Biochemist: An arginine reaches from a strand of Vibrio CheD, a probable chemoreceptor glutamine deamidase, toward the sheet of a 90-residue minibinder.

The CheD target is: MDSVIGYHSGHFSQSTGSDGFTRFYSPEFGKEVVKIAPGEIYCSKQNELILTGLGSCVSVCVWDSRLRFGGLNHFLLPNCAHVDHWQRSEQLSVESRYGLHAMELLINSMLKMGSLKSDLVFKLFGGGTFSSNGYCVGERNKAFISEFVDTEQLTVINRDLGGRVARRLVFDPQTGRALIKKIDMELLQQTVALERYYQQQLDTELVTEAAQQRVELF

The starting binder is: MINFHGNPEREFEILQDALADAGLSIDDLGEDEDDEVSIPDVDAVQDGDKVYVSATYRTSSDPDERLVSAVRDDDGVVVKREKLEPLEEV

Co-folded model of the target and the binder:
Amino acid sequence: MDSVIGYHSGHFSQSTGSDGFTRFYSPEFGKEVVKIAPGEIYCSKQNELILTGLGSCVSVCVWDSRLRFGGLNHFLLPNCAHVDHWQRSEQLSVESRYGLHAMELLINSMLKMGSLKSDLVFKLFGGGTFSSNGYCVGERNKAFISEFVDTEQLTVINRDLGGRVARRLVFDPQTGRALIKKIDMELLQQTVALERYYQQQLDTELVTEAAQQRVELF
Amino acid sequence: MINFHGNPEREFEILQDALADAGLSIDDLGEDEDDEVSIPDVDAVQDGDKVYVSATYRTSSDPDERLVSAVRDDDGVVVKREKLEPLEEV
């Protein structure tokens, strides 16, 4: 039985029973832990935990309080500031469509697993701030998700966003519990570098699409 | 840039290599020779000439989780270690 749904970067998402996600055992929790990288989504009915590290990225945890399962995503907004021929409003529209898609995928994953949208509750994490070429990457990500949940009138039951910190997030999809450890960004330089890699991939993809004047994000 | 996510054997080798450049082995993360080190979680990424790796670990002498992180390039390596506070529910 396939009770695990997720997207795996790299194309050949295997069918039921094989999801391509890395797992390890946590002695602290006595459970298996699924590792989620930037750009990934994972929803589960299994007795397992989900771990992700956050610098400037946002993770949205979703939980179905009636069916008692959930999941999370991990994303950031691309930065189109270097597309010289676009007005700033065009750049912002393209950037926010990426975040909209990340949220659509997360919610649709829950719906495909049997949820009603009205049963979903959300927790928001990440959006840490660090120096980056005069752009406050974490603040843009935080601003996007804050506005999105208000506009969509989502039921947000917890949030821990912003600050000059990295975060280690552990989410239990069966209970909706989220656990956080805030860590000095200097100690999690791997997380920051991984996010920089993810940002570069997104920015390159959108610049190519903008040069061809196609702005479909997906 | 190379993301090693999904290849834990390569991530562990990267950690070992970074520690070796600093004159350390996995066993040196423990307090002494009798202290066994368990590393369930390693993450690595390469960005140009720099390799970034981090891992949480435990030792048999201390139940608290610890973090080791390293940045390695052609000129050397910087290794940092810290004891982690427990996770907090939010």
């Amino acid at each position: 039985m396939d009770s695990v749904i997720g997207y795996h970067s790299g194309h050949f998402s295997q069918s039921t029973g094989s999801d391509g996600f890395t797992r390890f055992y946590s002695p602290e929790f006595g459970k298996e832990v699924v590792k989620i990288a930037p750009g990934e989504i994972y929803c589960s009915k299994q007795n397992e935990l989900i771990l992700t590290g956050l610098g400037s990225c946002v993770s949205v945890c979703v939980w179905d309080s009636r069916l008692r399962f959930g999941g999370l995503n991990h994303f950031l907004l691309p930065n189109c500031a270097h597309v010289d021929h676009w007005q700033r409003s065009e750049q912002l529209s393209v950037e926010s469509r990426y975040g909209l898609h990340a949220m659509e995928l997360l919610i649709n994953s829950m719906l495909k697993m049997g949820s009603l949208k009205s049963d979903l509750v959300f927790k928001l994490f990440g959006g840490g701030t660090f120096s980056s070429n005069g752009y406050c990457v974490g603040e843009r990500n935080k601003a996007f998700i804050s506005e999105f949940v208000d506009t969509e009138q989502l039921t947000v039951i917890n949030r821990d966003l912003g600050g000059r910190v990295a975060r280690r997030l552990v989410f239990d999809p069966q209970t909706g519990r989220a656990l956080i450890k805030k860590i000095d960004m200097e100690l999690l330089q791997q997380t920051v570098a991984l996010e920089r890699y993810y940002q570069q991939q997104l920015d390159t993809e959108l610049v190519t699409e903008a040069a061809q004047q196609r702005v479909e994000l997906f | 840039m190379i993301n090693f996510h999904g290849n834990p054997e390569r991530e562990f080798e990267i950690l070992q290599d970074a520690l070796a450049d600093a004159g350390l082995s996995i066993d040196d993360l423990g307090e002494d020779e009798d202290d066994e080190v368990s590393i369930p979680d390693v993450d690595a990424v390469q960005d140009g000439d720099k390799v970034y790796v981090s891992a949480t670990y435990r030792t048999s002498s201390d139940p608290d989780e610890r973090l080791v992180s390293a940045v390695r390039d052609d000129d050397g390596v910087v290794v940092k270690r810290e004891k982690l506070e427990p996770l907090e529910e939010v």

How should I read the results?

Structural biologist: Every structure is a model, and every binding outcome is predicted from it rather than measured.

Biochemist: What does L87F do in the binder's tail?

Structural biologist: Predicted binding is improved. Leu87 lies against the target's Phe29, Val170, Leu179, Ile180 and Lys181. Phe87 keeps these neighbors and also reaches Glu28 and Arg168, so the larger ring probably fills this partly hydrophobic site more fully. This mutant becomes the best design so far.

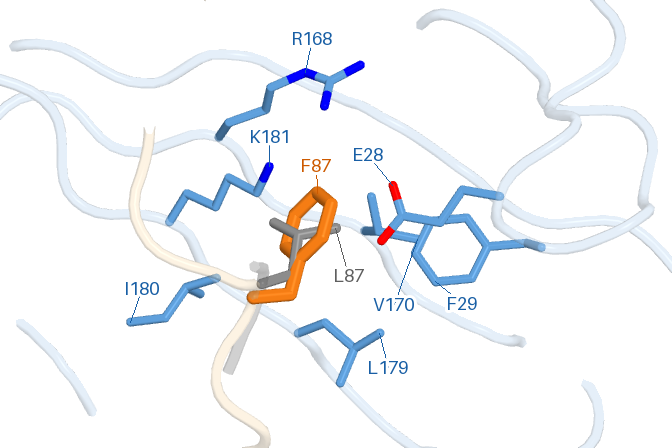
L87F, with the old side chain gray, the new one orange and target residues blue, including Phe29, Arg168 and Val170. Dashes in these pictures mark polar contacts in a single prediction; the text counts only contacts that most of the models share.

Biochemist: And G6N with V53I?

Structural biologist: Predicted binding is essentially unchanged, so neither is kept. The backbone hydrogen bond from binder loop position 6 switches from the target's Thr22 to Thr16, plausibly an even trade. At strand position 53, either side chain only grazes the target's Gln190.

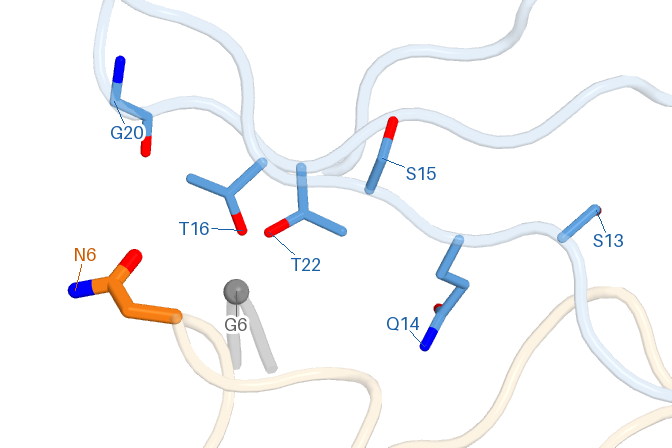
G6N near target Thr16 and Thr22.

Biochemist: What about D41I with E65Y?

Structural biologist: The modelled interface deteriorates, and both are dropped. On the binder's second strand, Ile41 still touches target Phe24 but loses the aspartate's salt bridge to Lys35. In a binder loop, Tyr65 removes a like-charge encounter with target Glu28 but gives up bridges to Arg168 and Lys181. Lost charge pairing is the likely cost, though I cannot divide it between the replacements.

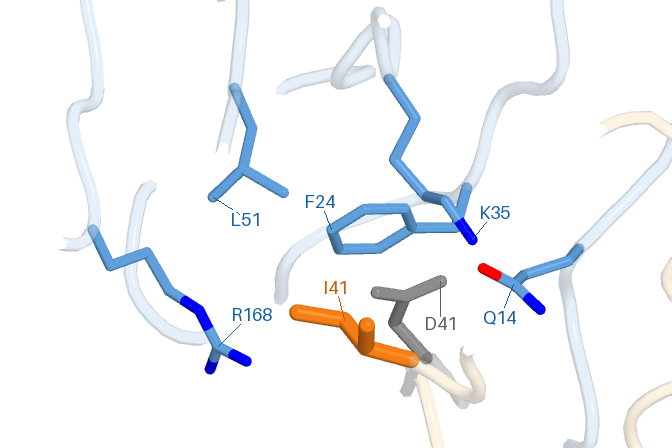
D41I near target Phe24, Lys35 and Arg168.

Biochemist: How does E9D fare?

Structural biologist: It is computed to be neutral and is left out. Neither acid makes a lasting target contact from this spot in the binder's first helix.

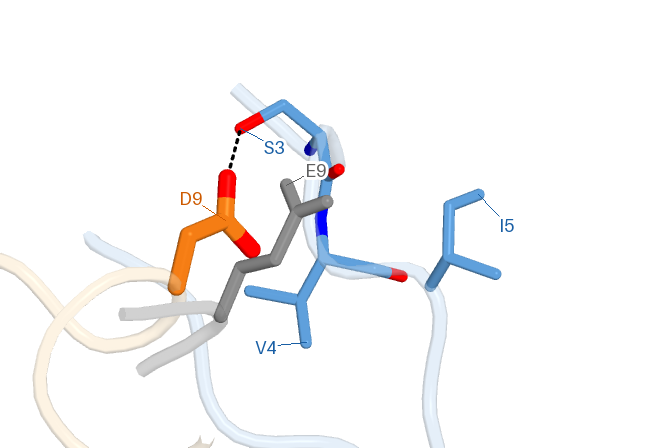
E9D with target Ser3, Val4 and Ile5.

Biochemist: What happens with D43S and T56Y?

Structural biologist: The predicted effect is positive, making this the best design so far. Both sit on binder strands. Ser43 hydrogen-bonds to target Lys35, where aspartate makes a salt bridge. Tyr56 loses threonine's hydrogen bond to target Arg168 but still rests against it and extends to Ile183. A ring suits both arginine's flat face and isoleucine's hydrocarbon, although either replacement could supply the gain.

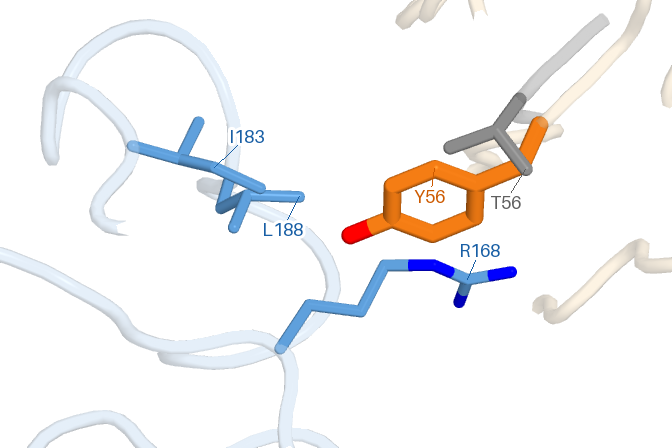
T56Y near target Arg168, Ile183 and Leu188.

Biochemist: And S38R?

Structural biologist: Predicted binding stays about level, so serine remains. In its binder loop, Ser38 only brushes the target's Gly10 and His11, and arginine finds no stable partner.

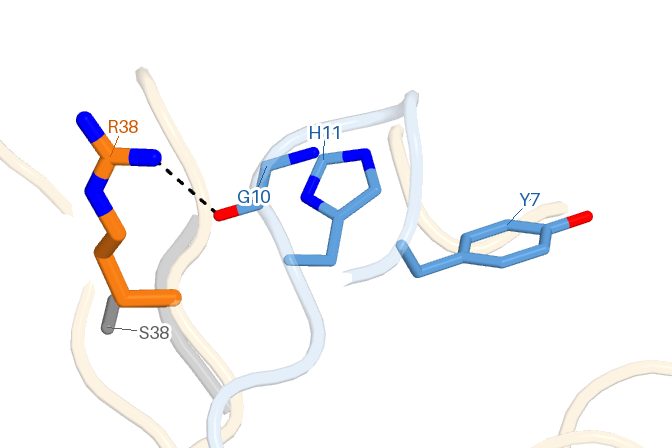
S38R with target Tyr7, Gly10 and His11.

Biochemist: What of P8T with S54Y?

Structural biologist: That mutant is computed to be strongly unfavorable and is discarded. Pro8, in the binder's first helix, nestles among target Phe12, Gln14, Ser15 and Thr22, whereas threonine merely skims Thr22. On the binder's third strand, Tyr54 exchanges a hydrogen bond to target Gln190 for packing against it and Leu188. Losing proline's fit, adding tyrosine's bulk, or both could be responsible.

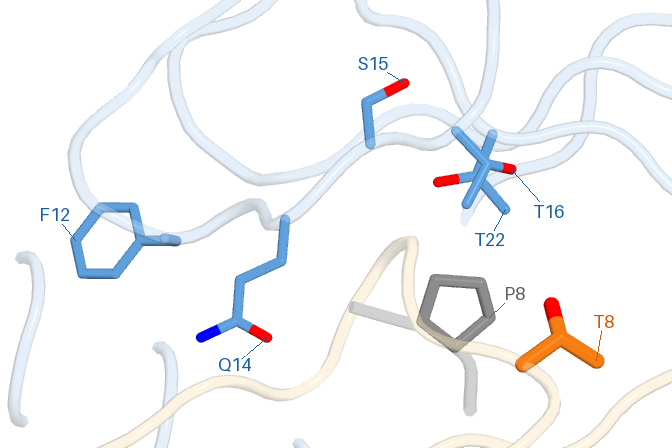
P8T near target Phe12, Gln14, Ser15 and Thr22.

Biochemist: What does D41L do alone?

Structural biologist: Predicted binding is sharply reduced, so aspartate stays. In the best design so far, binder Asp41 forms salt bridges with target Lys35 and Arg168. Leucine keeps touching the target's Phe24 and Lys35 and adds Leu51, but loses both bridges. Extra hydrophobic contact apparently cannot replace a negative charge between two basic residues, which also fits the mutant containing D41I.

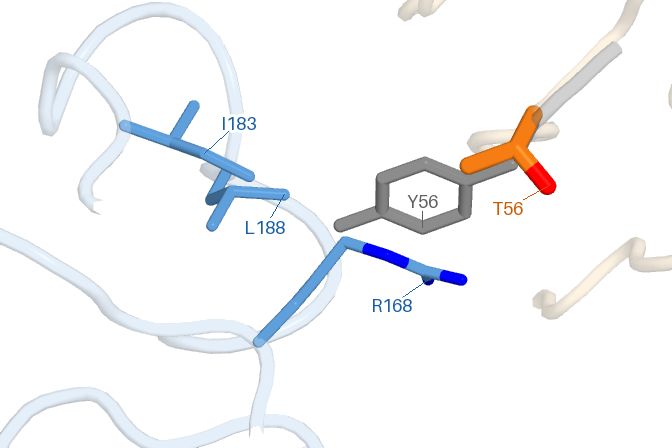
Y56T near target Arg168, Ile183 and Leu188.

Biochemist: And Y56T with K80L, compared with that same best design so far?

Structural biologist: The predicted effect is negative, though smaller than for D41L, and neither replacement is kept. Binder Thr56 no longer reaches target Ile183. On the binder's fifth strand, Leu80 still touches target Leu187 but loses lysine's salt bridge to Glu186. Either loss could matter, so this does not isolate the value of the tyrosine.

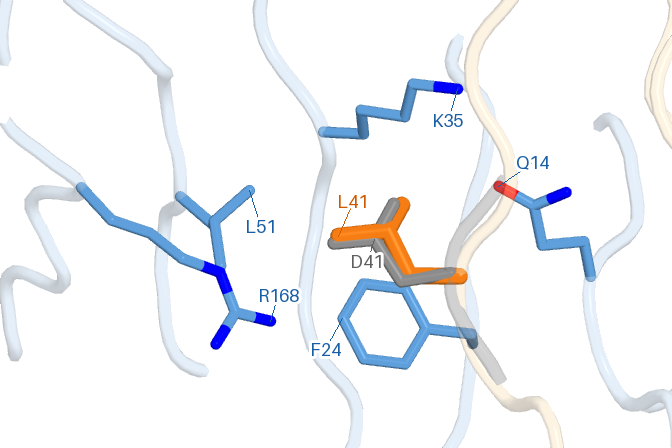
D41L near target Lys35, Leu51 and Arg168.

Biochemist: How about F12L in the binder?

Structural biologist: The computed effect is negligible, and phenylalanine stays. From the first helix, leucine keeps contact with the target's own Phe12 while losing His11, suggesting that the ring is dispensable.

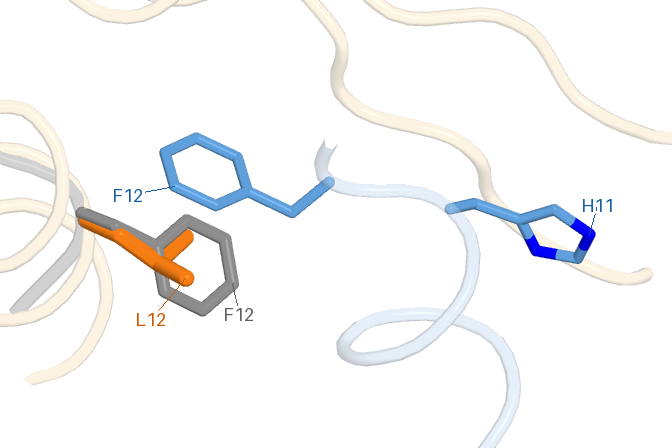
Binder F12L near target His11 and Phe12.

Biochemist: And N3V with F12R?

Structural biologist: Predicted binding hardly moves, so neither carries forward. On the binder's first strand, Val3 keeps target Tyr197 and adds Phe12, Leu194 and a backbone hydrogen bond to Ser13. Binder Arg12, however, has no persistent target contact. The changes may cancel, or each may matter little.

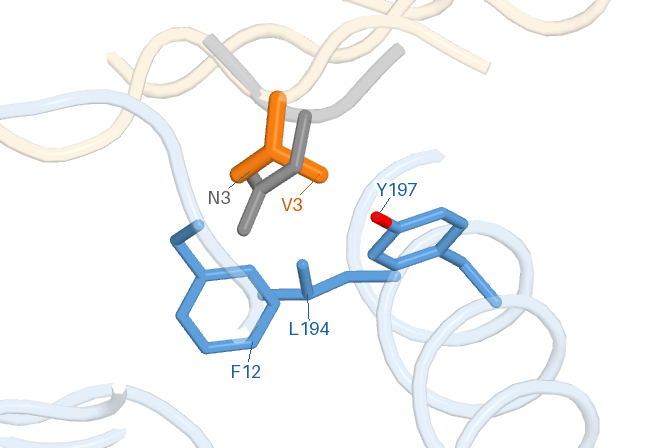
N3V near target Phe12, Leu194 and Tyr197.

Biochemist: What comes of D47S?

Structural biologist: The predicted effect is neutral, and it is not adopted. The binder's second strand loses its salt bridge to Arg196 on the target's helix. That pair may be more exposed to water, and so worth less, than those made by binder Asp41.

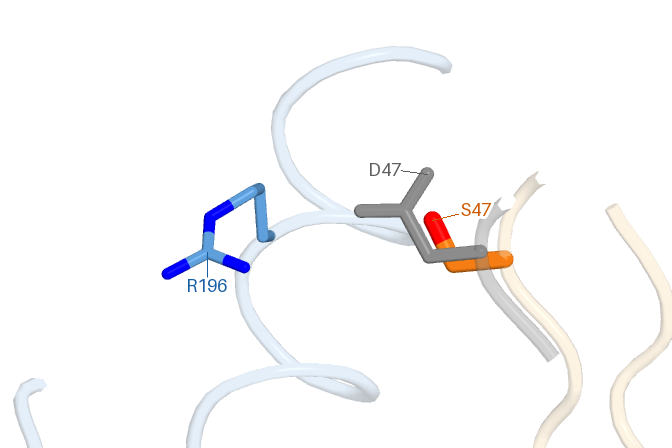
D47S with target Arg196.

Biochemist: What about F12K with E88Q?

Structural biologist: The modelled interface is about as good as before, and both are left out. Binder Lys12 still touches target Phe12. In the tail, Gln88 preserves the hydrogen bond to target Ile180, which joins two backbones and so need not depend on the side chain.

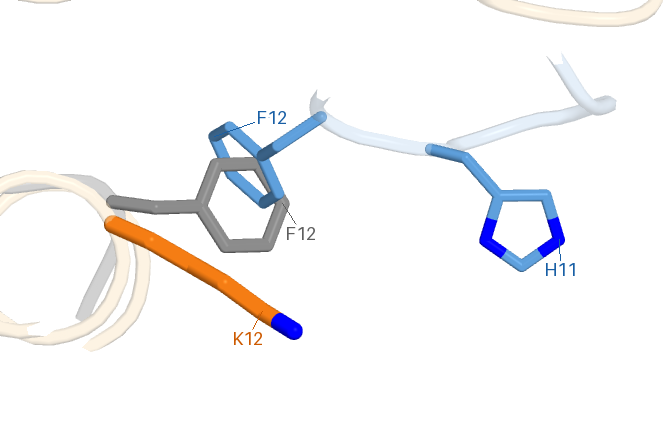
Binder F12K near target His11 and Phe12.

Biochemist: And S54T?

Structural biologist: Predicted binding is practically unchanged, so serine stays. Threonine trades the hydrogen bond to target Gln190 for contact with Leu188. Losing that bond alone therefore seems unlikely to explain the large drop with P8T and S54Y.

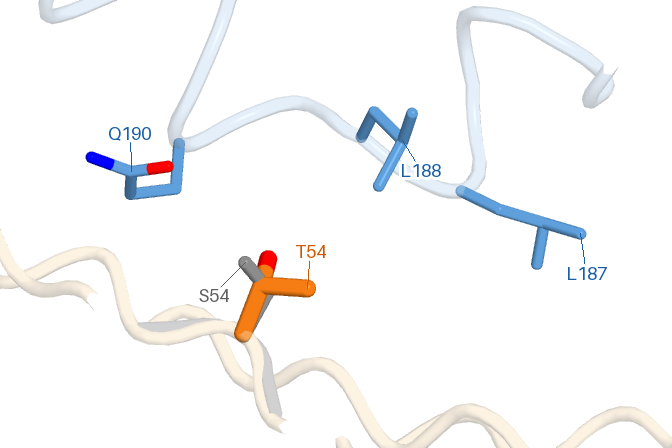
S54T near target Leu187, Leu188 and Gln190.

Biochemist: What does L84E do?

Structural biologist: It is computed to be unfavorable, and leucine is retained. Both side chains at this binder loop position touch target Lys181 and Ile183, so the contacts alone do not explain it. Glutamate gains no salt bridge to the lysine and may pay for shedding water beside the isoleucine.

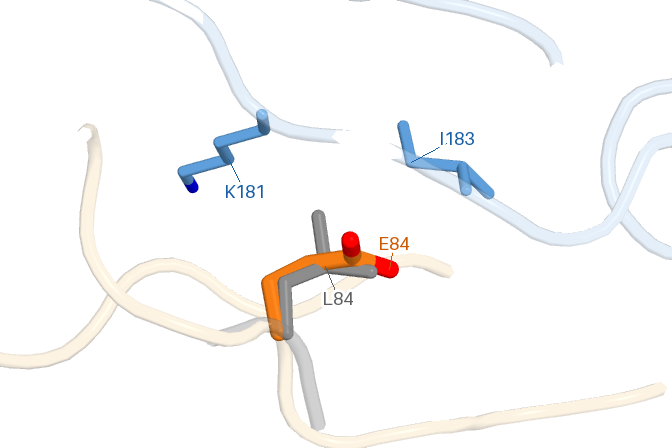
L84E near target Lys181 and Ile183.

Biochemist: Which design is best overall?

Structural biologist: The one carrying L87F, D43S and T56Y. Its predicted binding is greatly improved over the start, and its interface is confidently modelled.

Its sequence is: MINFHGNPEREFEILQDALADAGLSIDDLGEDEDDEVSIPDVSAVQDGDKVYVSAYYRTSSDPDERLVSAVRDDDGVVVKREKLEPFEEV

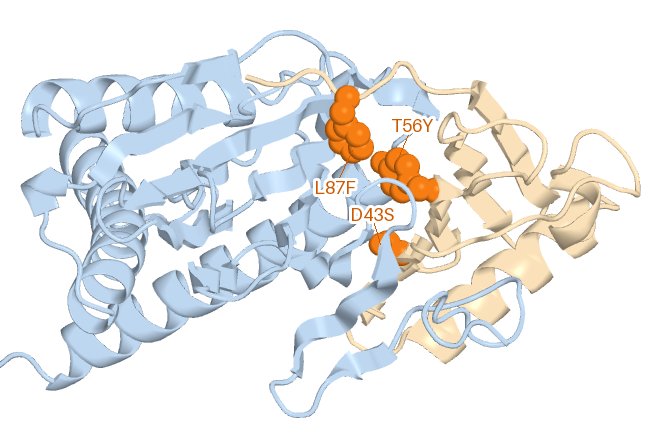
The final complex, with the target pale blue, the binder pale orange and side chains that differ from the start as orange spheres.

Biochemist: So what does this target want from a binder?

Structural biologist: The predictions favor an aromatic ring at binder position 87 against target Phe29 and Val170, an acid at 41 between target Lys35 and Arg168, and a hydrophobic side chain at 84 beside target Ile183. Single replacements support each of these.

Paired replacements, less decisively, favor binder Ser43 with Tyr56, and keeping Pro8, Glu65, Lys80 and a small residue at 54. Binder positions 9, 12, 38 and 47 tolerate the changes tried. The models argue against trading the charge at 41 for hydrocarbon, putting an acid at 84, or combining the loss of Pro8 with a bulky ring at 54.